Q: This site on the target, ASCH domain-containing protein, sets lysines and an arginine close to acidic residues, with aromatic and greasy patches alongside. How does a small binder satisfy all of that at once?
The target sequence is: MKSIKFRENLSKLILQGEKDTTWRLFDDKDLTEGDVLNFLVWETGEEFATAKIIDVKETTFQNLTEEDWAGHEKFVSDEEMYKRYTEYYKREVTPDTKVKIIKFELV
The starting binder, a 79-residue minibinder, is: SIKELKREFYNHPYANTLIRKANVRGARVYKELGKEFTEEIAEEIVRKVVKEVGKKMPDFDPNDLAEIVMAEVMEPPKQ

A model of the two together, with the target as the first chain:
Amino acid sequence: MKSIKFRENLSKLILQGEKDTTWRLFDDKDLTEGDVLNFLVWETGEEFATAKIIDVKETTFQNLTEEDWAGHEKFVSDEEMYKRYTEYYKREVTPDTKVKIIKFELV
Amino acid sequence: SIKELKREFYNHPYANTLIRKANVRGARVYKELGKEFTEEIAEEIVRKVVKEVGKKMPDFDPNDLAEIVMAEVMEPPKQ
């Protein structure tokens, strides 16, 4: 079973039903519709949920739609968003960078 | 290929145990060391867990297990 990690604050949003979407850049796990995932808390390594991927869409940051944002936490600004993803992946992130939009349902 | 190796790994009944043990131990040590947590320390943790759990995964090369698990432990949190 594939695993992905979230910071503790995001794990709480997921458990409360407020977050049902995650965005992935440079997906090296080949996250695919129908996959069942183990969700881990990054700070502790502990499992907090099991989820099924119900939809996968590829787009770019500049082409994100209101539907793509639904169920995803917001950033203070686009500049802060690009900075954060650049720090996560240690690669340049721009409006043209591809984004995998993953919608999931807890099981 | 590495894709095929990962597919076989994630289908193994002990794969999640291996990943979980490595992440829990890695997070514990990271919490204590902070900035002093290095890739070398992470690899030491990973290889110990691979030695323990890899006994249940005899068809996998321990070096391949360590490489896969290192990628899991070093993966940053996502949004």

A: It has to match charge in one place and bury nonpolar surface in another. In the starting model, the binder's second helix lies over the target's loop from Trp42 to Glu47, while its C-terminal tail runs past the target's Lys5, Arg24, Lys29 and Tyr88. Both the structures and the verdicts on each change are computed, not measured.

Q: Please excuse the basic question, but what does this triple swap do to affinity for the target: methionine in place of Val24, methionine in place of Ala27 and arginine in place of Glu75?

A: It is predicted to reduce it, by a large margin. In the parent, Val24 and Ala27 on helix 2 sit against the target's Gly45 and Thr44, and Glu75 in the tail forms a salt bridge with the target's Lys29. The variant gets no reliable modelled pose, so its new contacts can't be read. Arginine would probably repel Lys29, but the three swaps can't be separated.

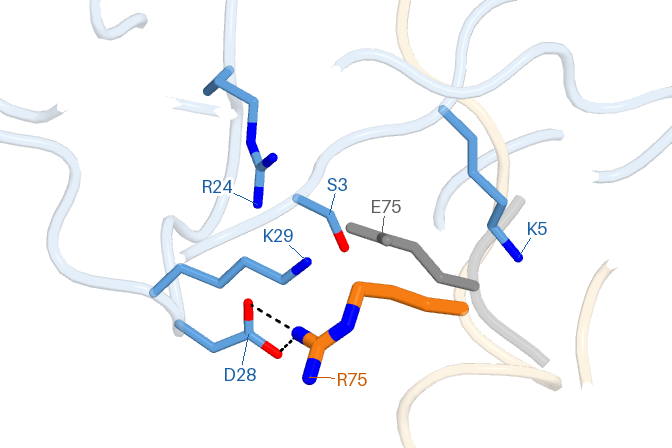
Arginine in place of the binder's Glu75 (old side chain gray, new one orange), near the target's Lys5, Arg24, Asp28 and Lys29 in blue. In every panel, a dashed line is a polar contact in that particular model; the description keeps to bonds found in a majority of the models.

Q: Is the variant with only leucine in place of Glu75 a stronger binder than the parent?

A: No, it is predicted to be much weaker. This swap stands alone, so the loss belongs to position 75. Leucine has no charge to offer the target's Lys29, which likely matters, though the model settles on no trustworthy pose to show what replaces the salt bridge.

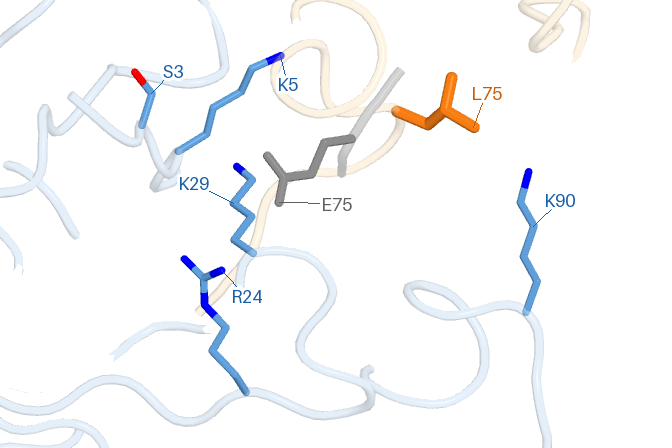
Leucine in place of the binder's Glu75, near the target's Lys5, Arg24 and Lys29.

Q: I'm deciding whether to order the variant with methionine in place of Arg20, alanine in place of Tyr30 and lysine in place of Glu72. Does it bind the target better or worse than the parent?

A: Worse; predicted binding drops steeply. Arg20 lies against the target's Glu47, Tyr30 against Trp42, and Glu72 on helix 4 pairs with Lys29. The swaps take away an aromatic ring and reverse a charge beside a lysine, either of which could plausibly hurt. With no dependable pose, the blame can't be divided.

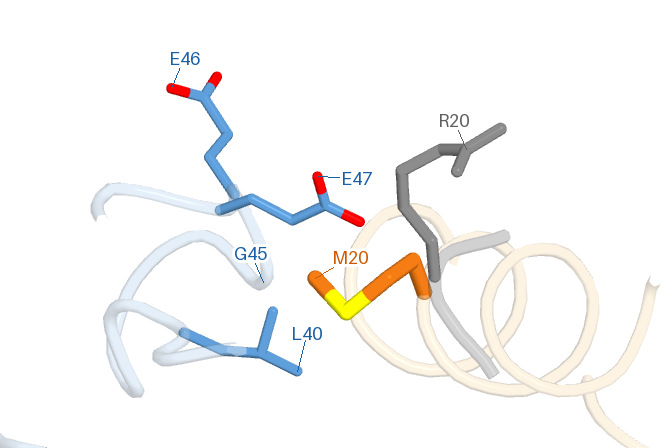
Methionine in place of the binder's Arg20, laid onto the parent's pose, near the target's Leu40, Gly45, Glu46 and Glu47.

Q: Verdict on aspartate in place of Asn11, valine in place of Ile19 and isoleucine in place of Arg20?

A: Beneficial, by prediction, and this variant becomes the parent. Residue 11 has no steady target contact before or after, and residue 19 only grazes the target's Ser3 and Leu40 either way. Residue 20 moves from Glu47 to Leu40, a nonpolar match that may help. Elsewhere, the binder's Asn16 gains a hydrogen bond to the target's Asn38, and Tyr10 now rests on Met1. Which swap earns the gain is unresolved.

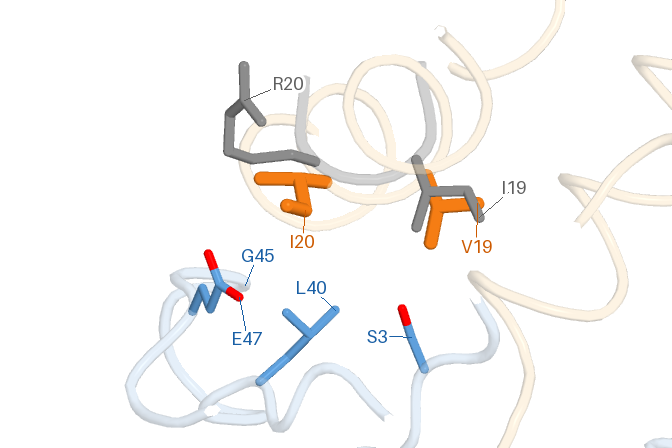
Isoleucine in place of the binder's Arg20 and valine in place of Ile19, near the target's Ser3, Leu40, Gly45 and Glu47.

Q: After glutamine in place of Asn23, lysine in place of Glu75 and valine in place of Pro77, does the binder bind the target more or less avidly?

A: Much less avidly, the prediction says. In the parent, Asn23 hydrogen-bonds to the target's Lys5, Glu75 pairs with both Arg24 and Lys29, and Pro77 covers Phe6, Arg7 and Trp42. Lysine at 75 would put positive charge beside positive charge, a likely contributor. The pose is too uncertain to say more, and the swaps came together.

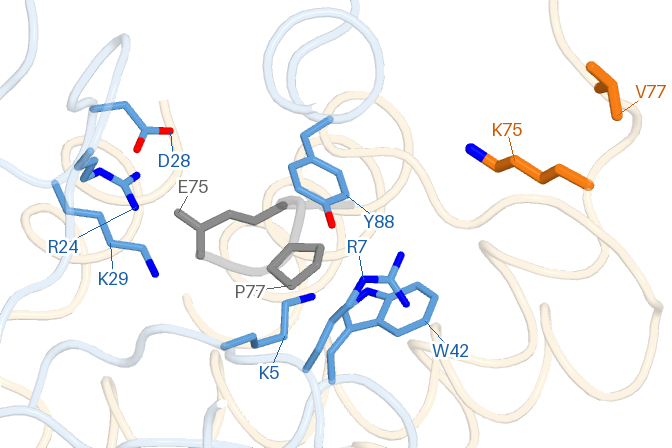
Lysine in place of the binder's Glu75 and valine in place of Pro77, laid onto the parent's pose, near the target's Lys5, Arg24, Lys29 and Trp42.

Q: Is the pair of swaps, tyrosine in place of Asn16 and tyrosine in place of Gln79, tolerated without loss of affinity?

A: No, a large loss is predicted. Asn16 gives up hydrogen bonds to the target's Asn38 and the backbone of Met1; Tyr16 instead lies on Asn38 and Glu47 and hydrogen-bonds to Glu47. At the tail's end, Tyr79 still covers Phe75 and Tyr85 but loses Gln79's packing on Tyr88 and hydrogen bond to it. Losing those polar partners may cost more than the added rings return.

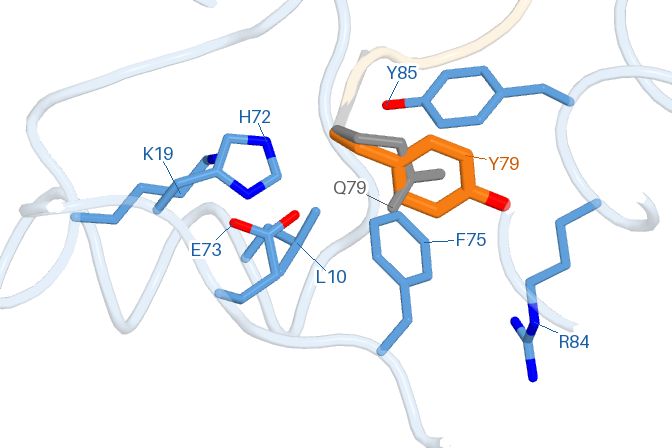
Tyrosine in place of the binder's Gln79, near the target's Lys19, His72, Phe75 and Tyr85.

Q: What do valine in place of Ile20 and aspartate in place of Glu72 do to affinity for the target?

A: Together they are predicted to raise it, and both carry forward into the new parent. Val20 now leans on the target's Glu47 rather than Leu40. Asp72 keeps what Glu72 had: a backbone hydrogen bond to Lys5 and a salt bridge with Lys29. The contacts don't explain the gain.

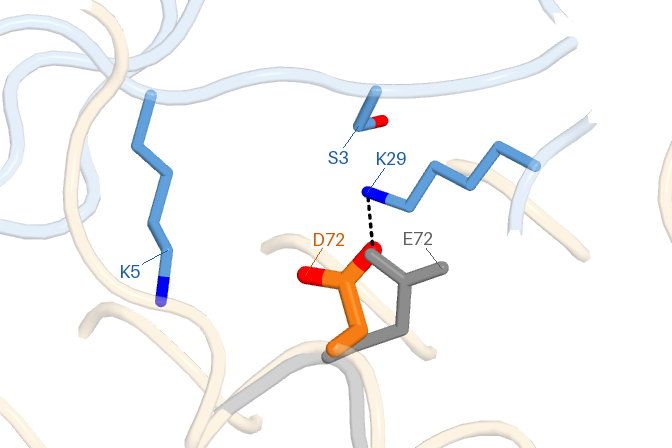
Aspartate in place of the binder's Glu72, near the target's Ser3, Lys5 and Lys29.

Q: Is the variant with tryptophan in place of Lys3 and leucine in place of Asn23 a stronger binder than the parent?

A: No, it is predicted to be far weaker. Lys3 on helix 1 forms a salt bridge with the target's Asp30, and Asn23 hydrogen-bonds to the target's Lys5 while resting on Leu40. Both replacements are nonpolar and can't renew those polar links, a reasonable suspect for the loss. The variant's own pose is not credible enough to check.

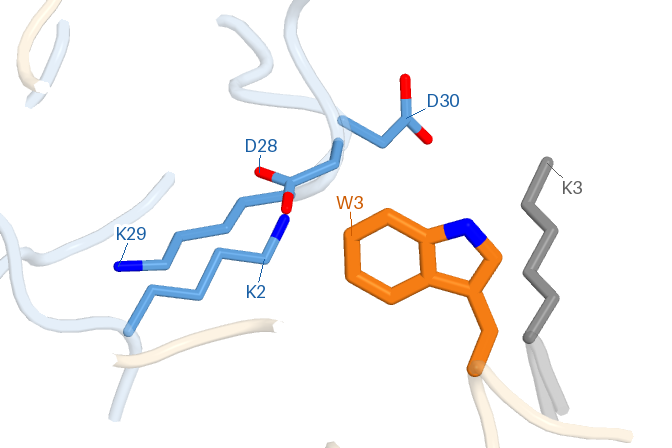
Tryptophan in place of the binder's Lys3, laid onto the parent's pose, near the target's Asp28, Lys29 and Asp30.

Q: I'm also weighing the variant with alanine in place of Val19 and serine in place of Glu75. Does it bind the target better or worse than the parent?

A: Worse; binding is predicted to drop, though less drastically than in the previous variant. Ser75 keeps the backbone hydrogen bond to the target's Lys5 but loses the salt bridges with Arg24 and Lys29, a likely cost. Ala19 also loses a slight touch on Leu40, so the two swaps share the result.

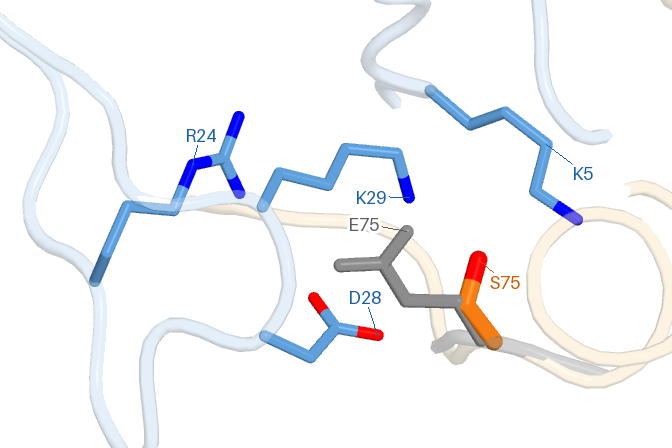
Serine in place of the binder's Glu75, near the target's Lys5, Arg24, Asp28 and Lys29.

Q: Verdict on alanine in place of Val20, lysine in place of Val24 and lysine in place of Pro77?

A: Detrimental, and heavily so in the prediction. Lys24 does gain a salt bridge with the target's Glu46, and Ala20 stays against Glu47. But Lys77 no longer covers Phe6 or Tyr88, and the neighbouring Glu75 and Lys78 both lose their backbone hydrogen bonds to Lys5. One new charge pair apparently doesn't make up for a disturbed tail, though no single swap can be blamed.

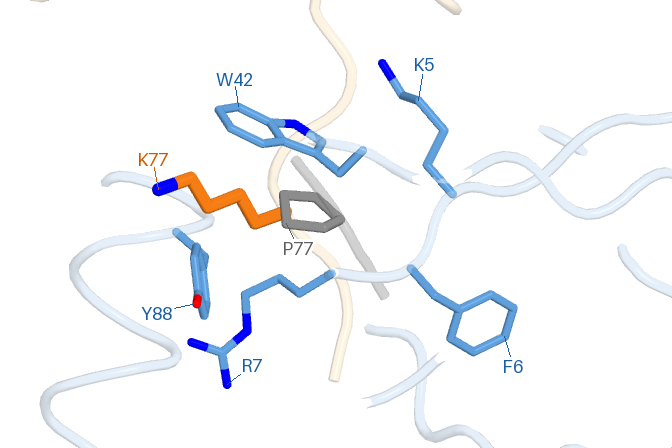
Lysine in place of the binder's Pro77, near the target's Lys5, Phe6, Arg7, Trp42 and Tyr88.

Q: After isoleucine in place of Val19, lysine in place of Arg28 and glutamate in place of Asp72, does the binder bind the target more or less avidly?

A: Less avidly, it is predicted. Yet Glu72 makes the same contacts with the target's Lys5 and Lys29 as Asp72, residue 28 has no steady contact in either version, and Ile19 merely adds a faint touch on Met1. The contacts give no reason for the drop.

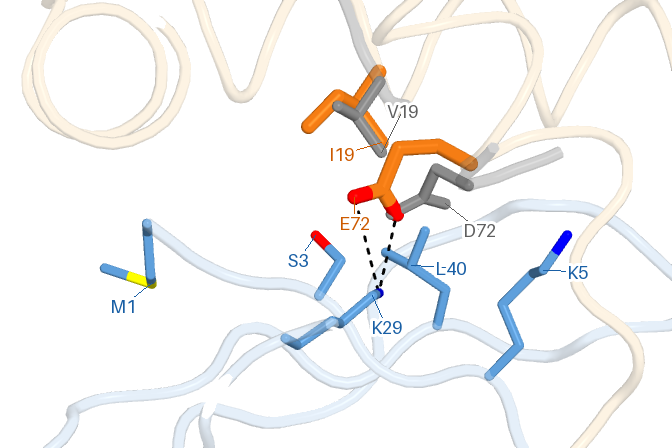
Glutamate in place of the binder's Asp72 and isoleucine in place of Val19, near the target's Met1, Ser3, Lys5, Lys29 and Leu40.

Q: Is serine in place of Lys78, on its own, tolerated without loss of affinity?

A: Yes, and predicted affinity even improves, by a large step; this variant is the new parent. Lys78 sits in the tail close to the target's Arg24, like charge near like. Ser78 removes that clash, the probable reason, while keeping the backbone-to-backbone hydrogen bond with Lys5 and the packing on Phe6. The contacts given up, with Ile4 and Arg24 and between Pro77 and Phe6, seem affordable.

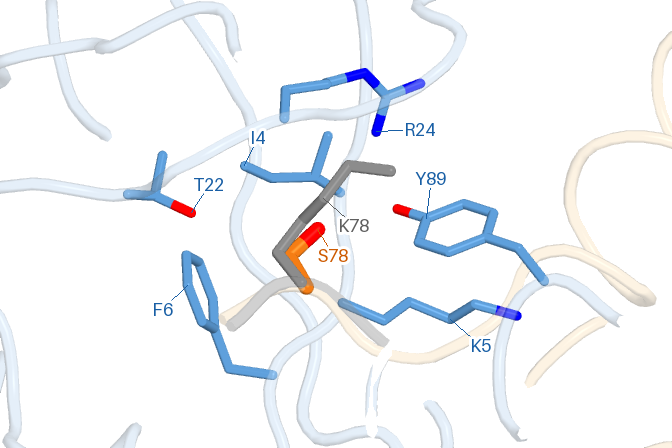
Serine in place of the binder's Lys78, near the target's Ile4, Lys5, Phe6 and Arg24.

Q: What does the set of histidine in place of Ala71, valine in place of Pro77 and phenylalanine in place of Ser78 do to affinity for the target?

A: It is predicted to reduce it greatly. Ala71 only brushes the target's Asp28, but Pro77 covers Arg7, Trp42 and Tyr88, and Ser78 holds Lys5 through its backbone. Phenylalanine is far bulkier than serine and may not fit there. No sound pose emerges to test that, and the three swaps are entangled.

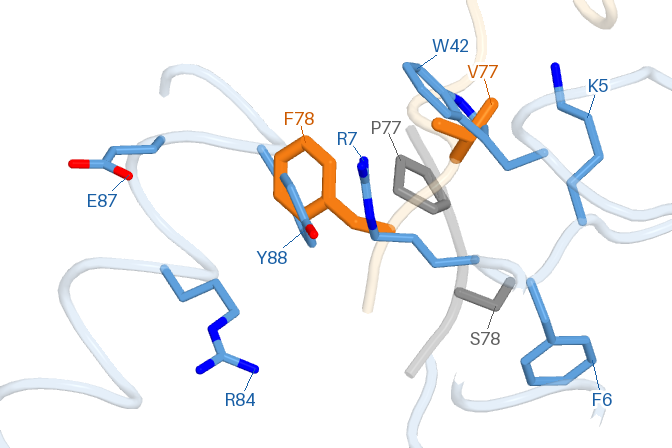
Phenylalanine in place of the binder's Ser78 and valine in place of Pro77, laid onto the parent's pose, near the target's Lys5, Phe6, Trp42 and Tyr88.

Q: Is the variant with alanine in place of Tyr10, serine in place of Ala27 and isoleucine in place of Pro76 a stronger binder than the parent?

A: No, much weaker, according to the prediction. Tyr10 lies over the target's Met1 and Lys2, Ala27 over Thr44, and Pro76 over Tyr88 and Tyr89. Alanine at 10 discards a whole ring, so lost surface is a fair guess, but the unreliable pose leaves each swap's share unknown.

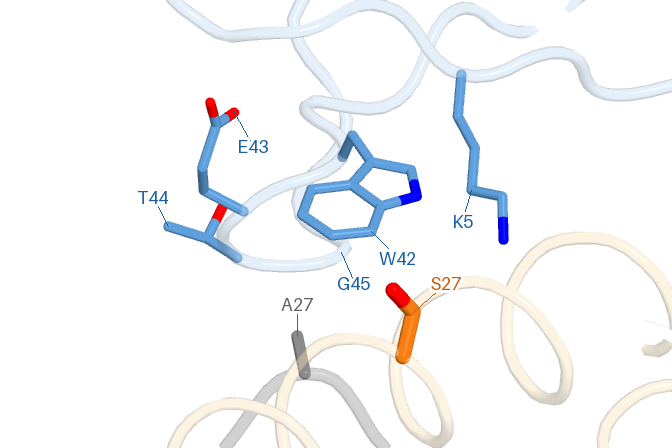
Serine in place of the binder's Ala27, laid onto the parent's pose, near the target's Trp42, Glu43, Thr44 and Gly45.

Q: And the variant with aspartate alone in place of Glu75: does it bind the target better or worse than the parent?

A: Neither; it is predicted to be about the same, so the parent keeps Glu75. Asp75 retains the salt bridge with the target's Arg24 but not the one with Lys29. It gains a backbone hydrogen bond to Lys5, and the binder's Ser78 picks up a hydrogen bond to Arg24. Keeping the negative charge is probably what matters.

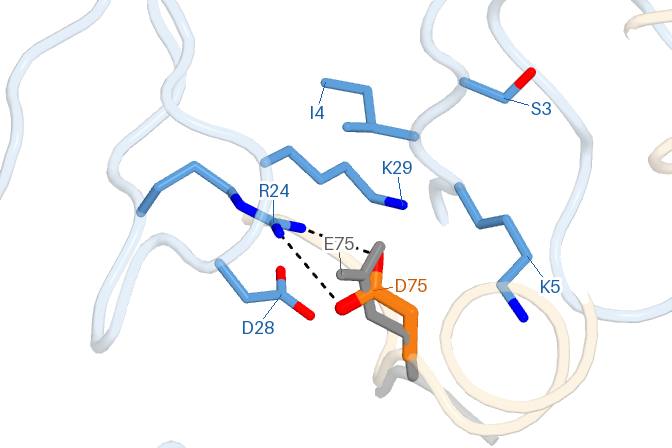
Aspartate in place of the binder's Glu75, near the target's Lys5, Arg24, Asp28 and Lys29.

Q: Verdict on phenylalanine in place of Tyr10 and phenylalanine in place of Val24?

A: Detrimental, by prediction, though not among the steepest losses. Phe10 keeps Tyr10's contacts with the target's Met1 and Lys2. Phe24 stays on Glu46 but leaves Gly45, and the binder's Lys6 loses its hydrogen bond to the backbone of Asp28. The larger ring at 24 may fit poorly, but the swaps aren't separated.

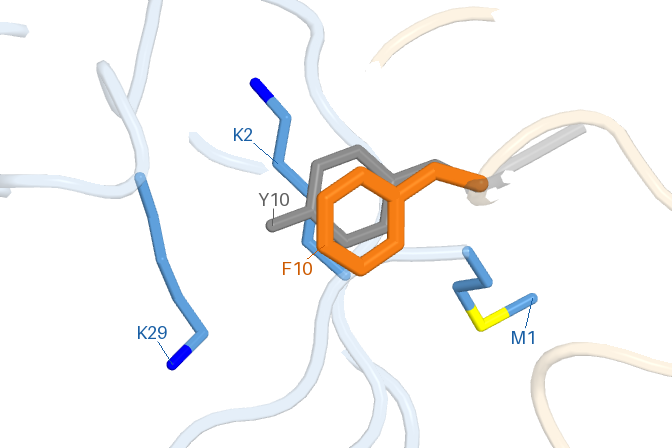
Phenylalanine in place of the binder's Tyr10, near the target's Met1, Lys2 and Lys29.

Q: Which design stands at the end?

A: The variant with serine at 78 remains the best, and is predicted to be far better than the start. It carries Asp11, Val19, Val20, Asp72 and Ser78.
The final binder sequence is: SIKELKREFYDHPYANTLVVKANVRGARVYKELGKEFTEEIAEEIVRKVVKEVGKKMPDFDPNDLAEIVMADVMEPPSQ

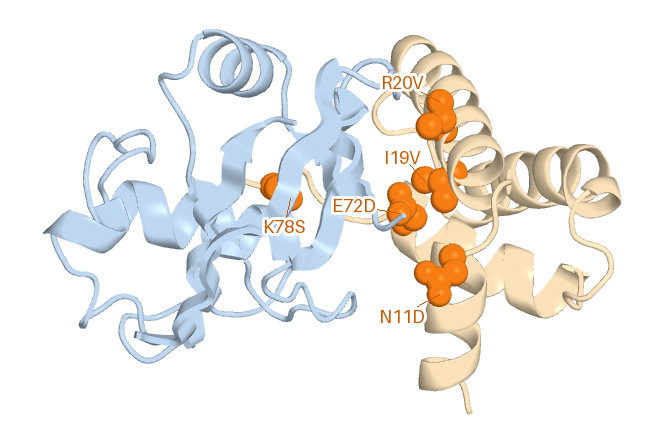
The whole final complex, target in pale blue and binder in pale orange, with the side chains that differ from the start as orange spheres.

Q: So what does this target want from a binder?

A: The predictions favor a negative charge at 75, facing the target's Arg24 and Lys29: aspartate matches glutamate, leucine alone fails badly, and arginine, lysine and serine all appear in losing variants. Position 72 also seems to want an acid near Lys29; aspartate came with a gain, but its edge over glutamate is unproven. At 78, small, uncharged serine clearly beats lysine, while phenylalanine lost in company.

The remaining lessons are softer, because those swaps came in groups. Keep Asn23 for the target's Lys5, Gln79 for the polar and aromatic pocket around Tyr88, and prolines at 76 and 77 over the aromatic residues. Keep Tyr10 and Tyr30 as aromatic cover, and Val24 and Ala27 as small nonpolar residues against Gly45 and Thr44. At 20, isoleucine and valine both came with gains, while methionine and alanine came with losses. Above all, avoid adding positive charge near Lys5, Arg24 and Lys29, and be wary of bulk where the tail runs close to the target.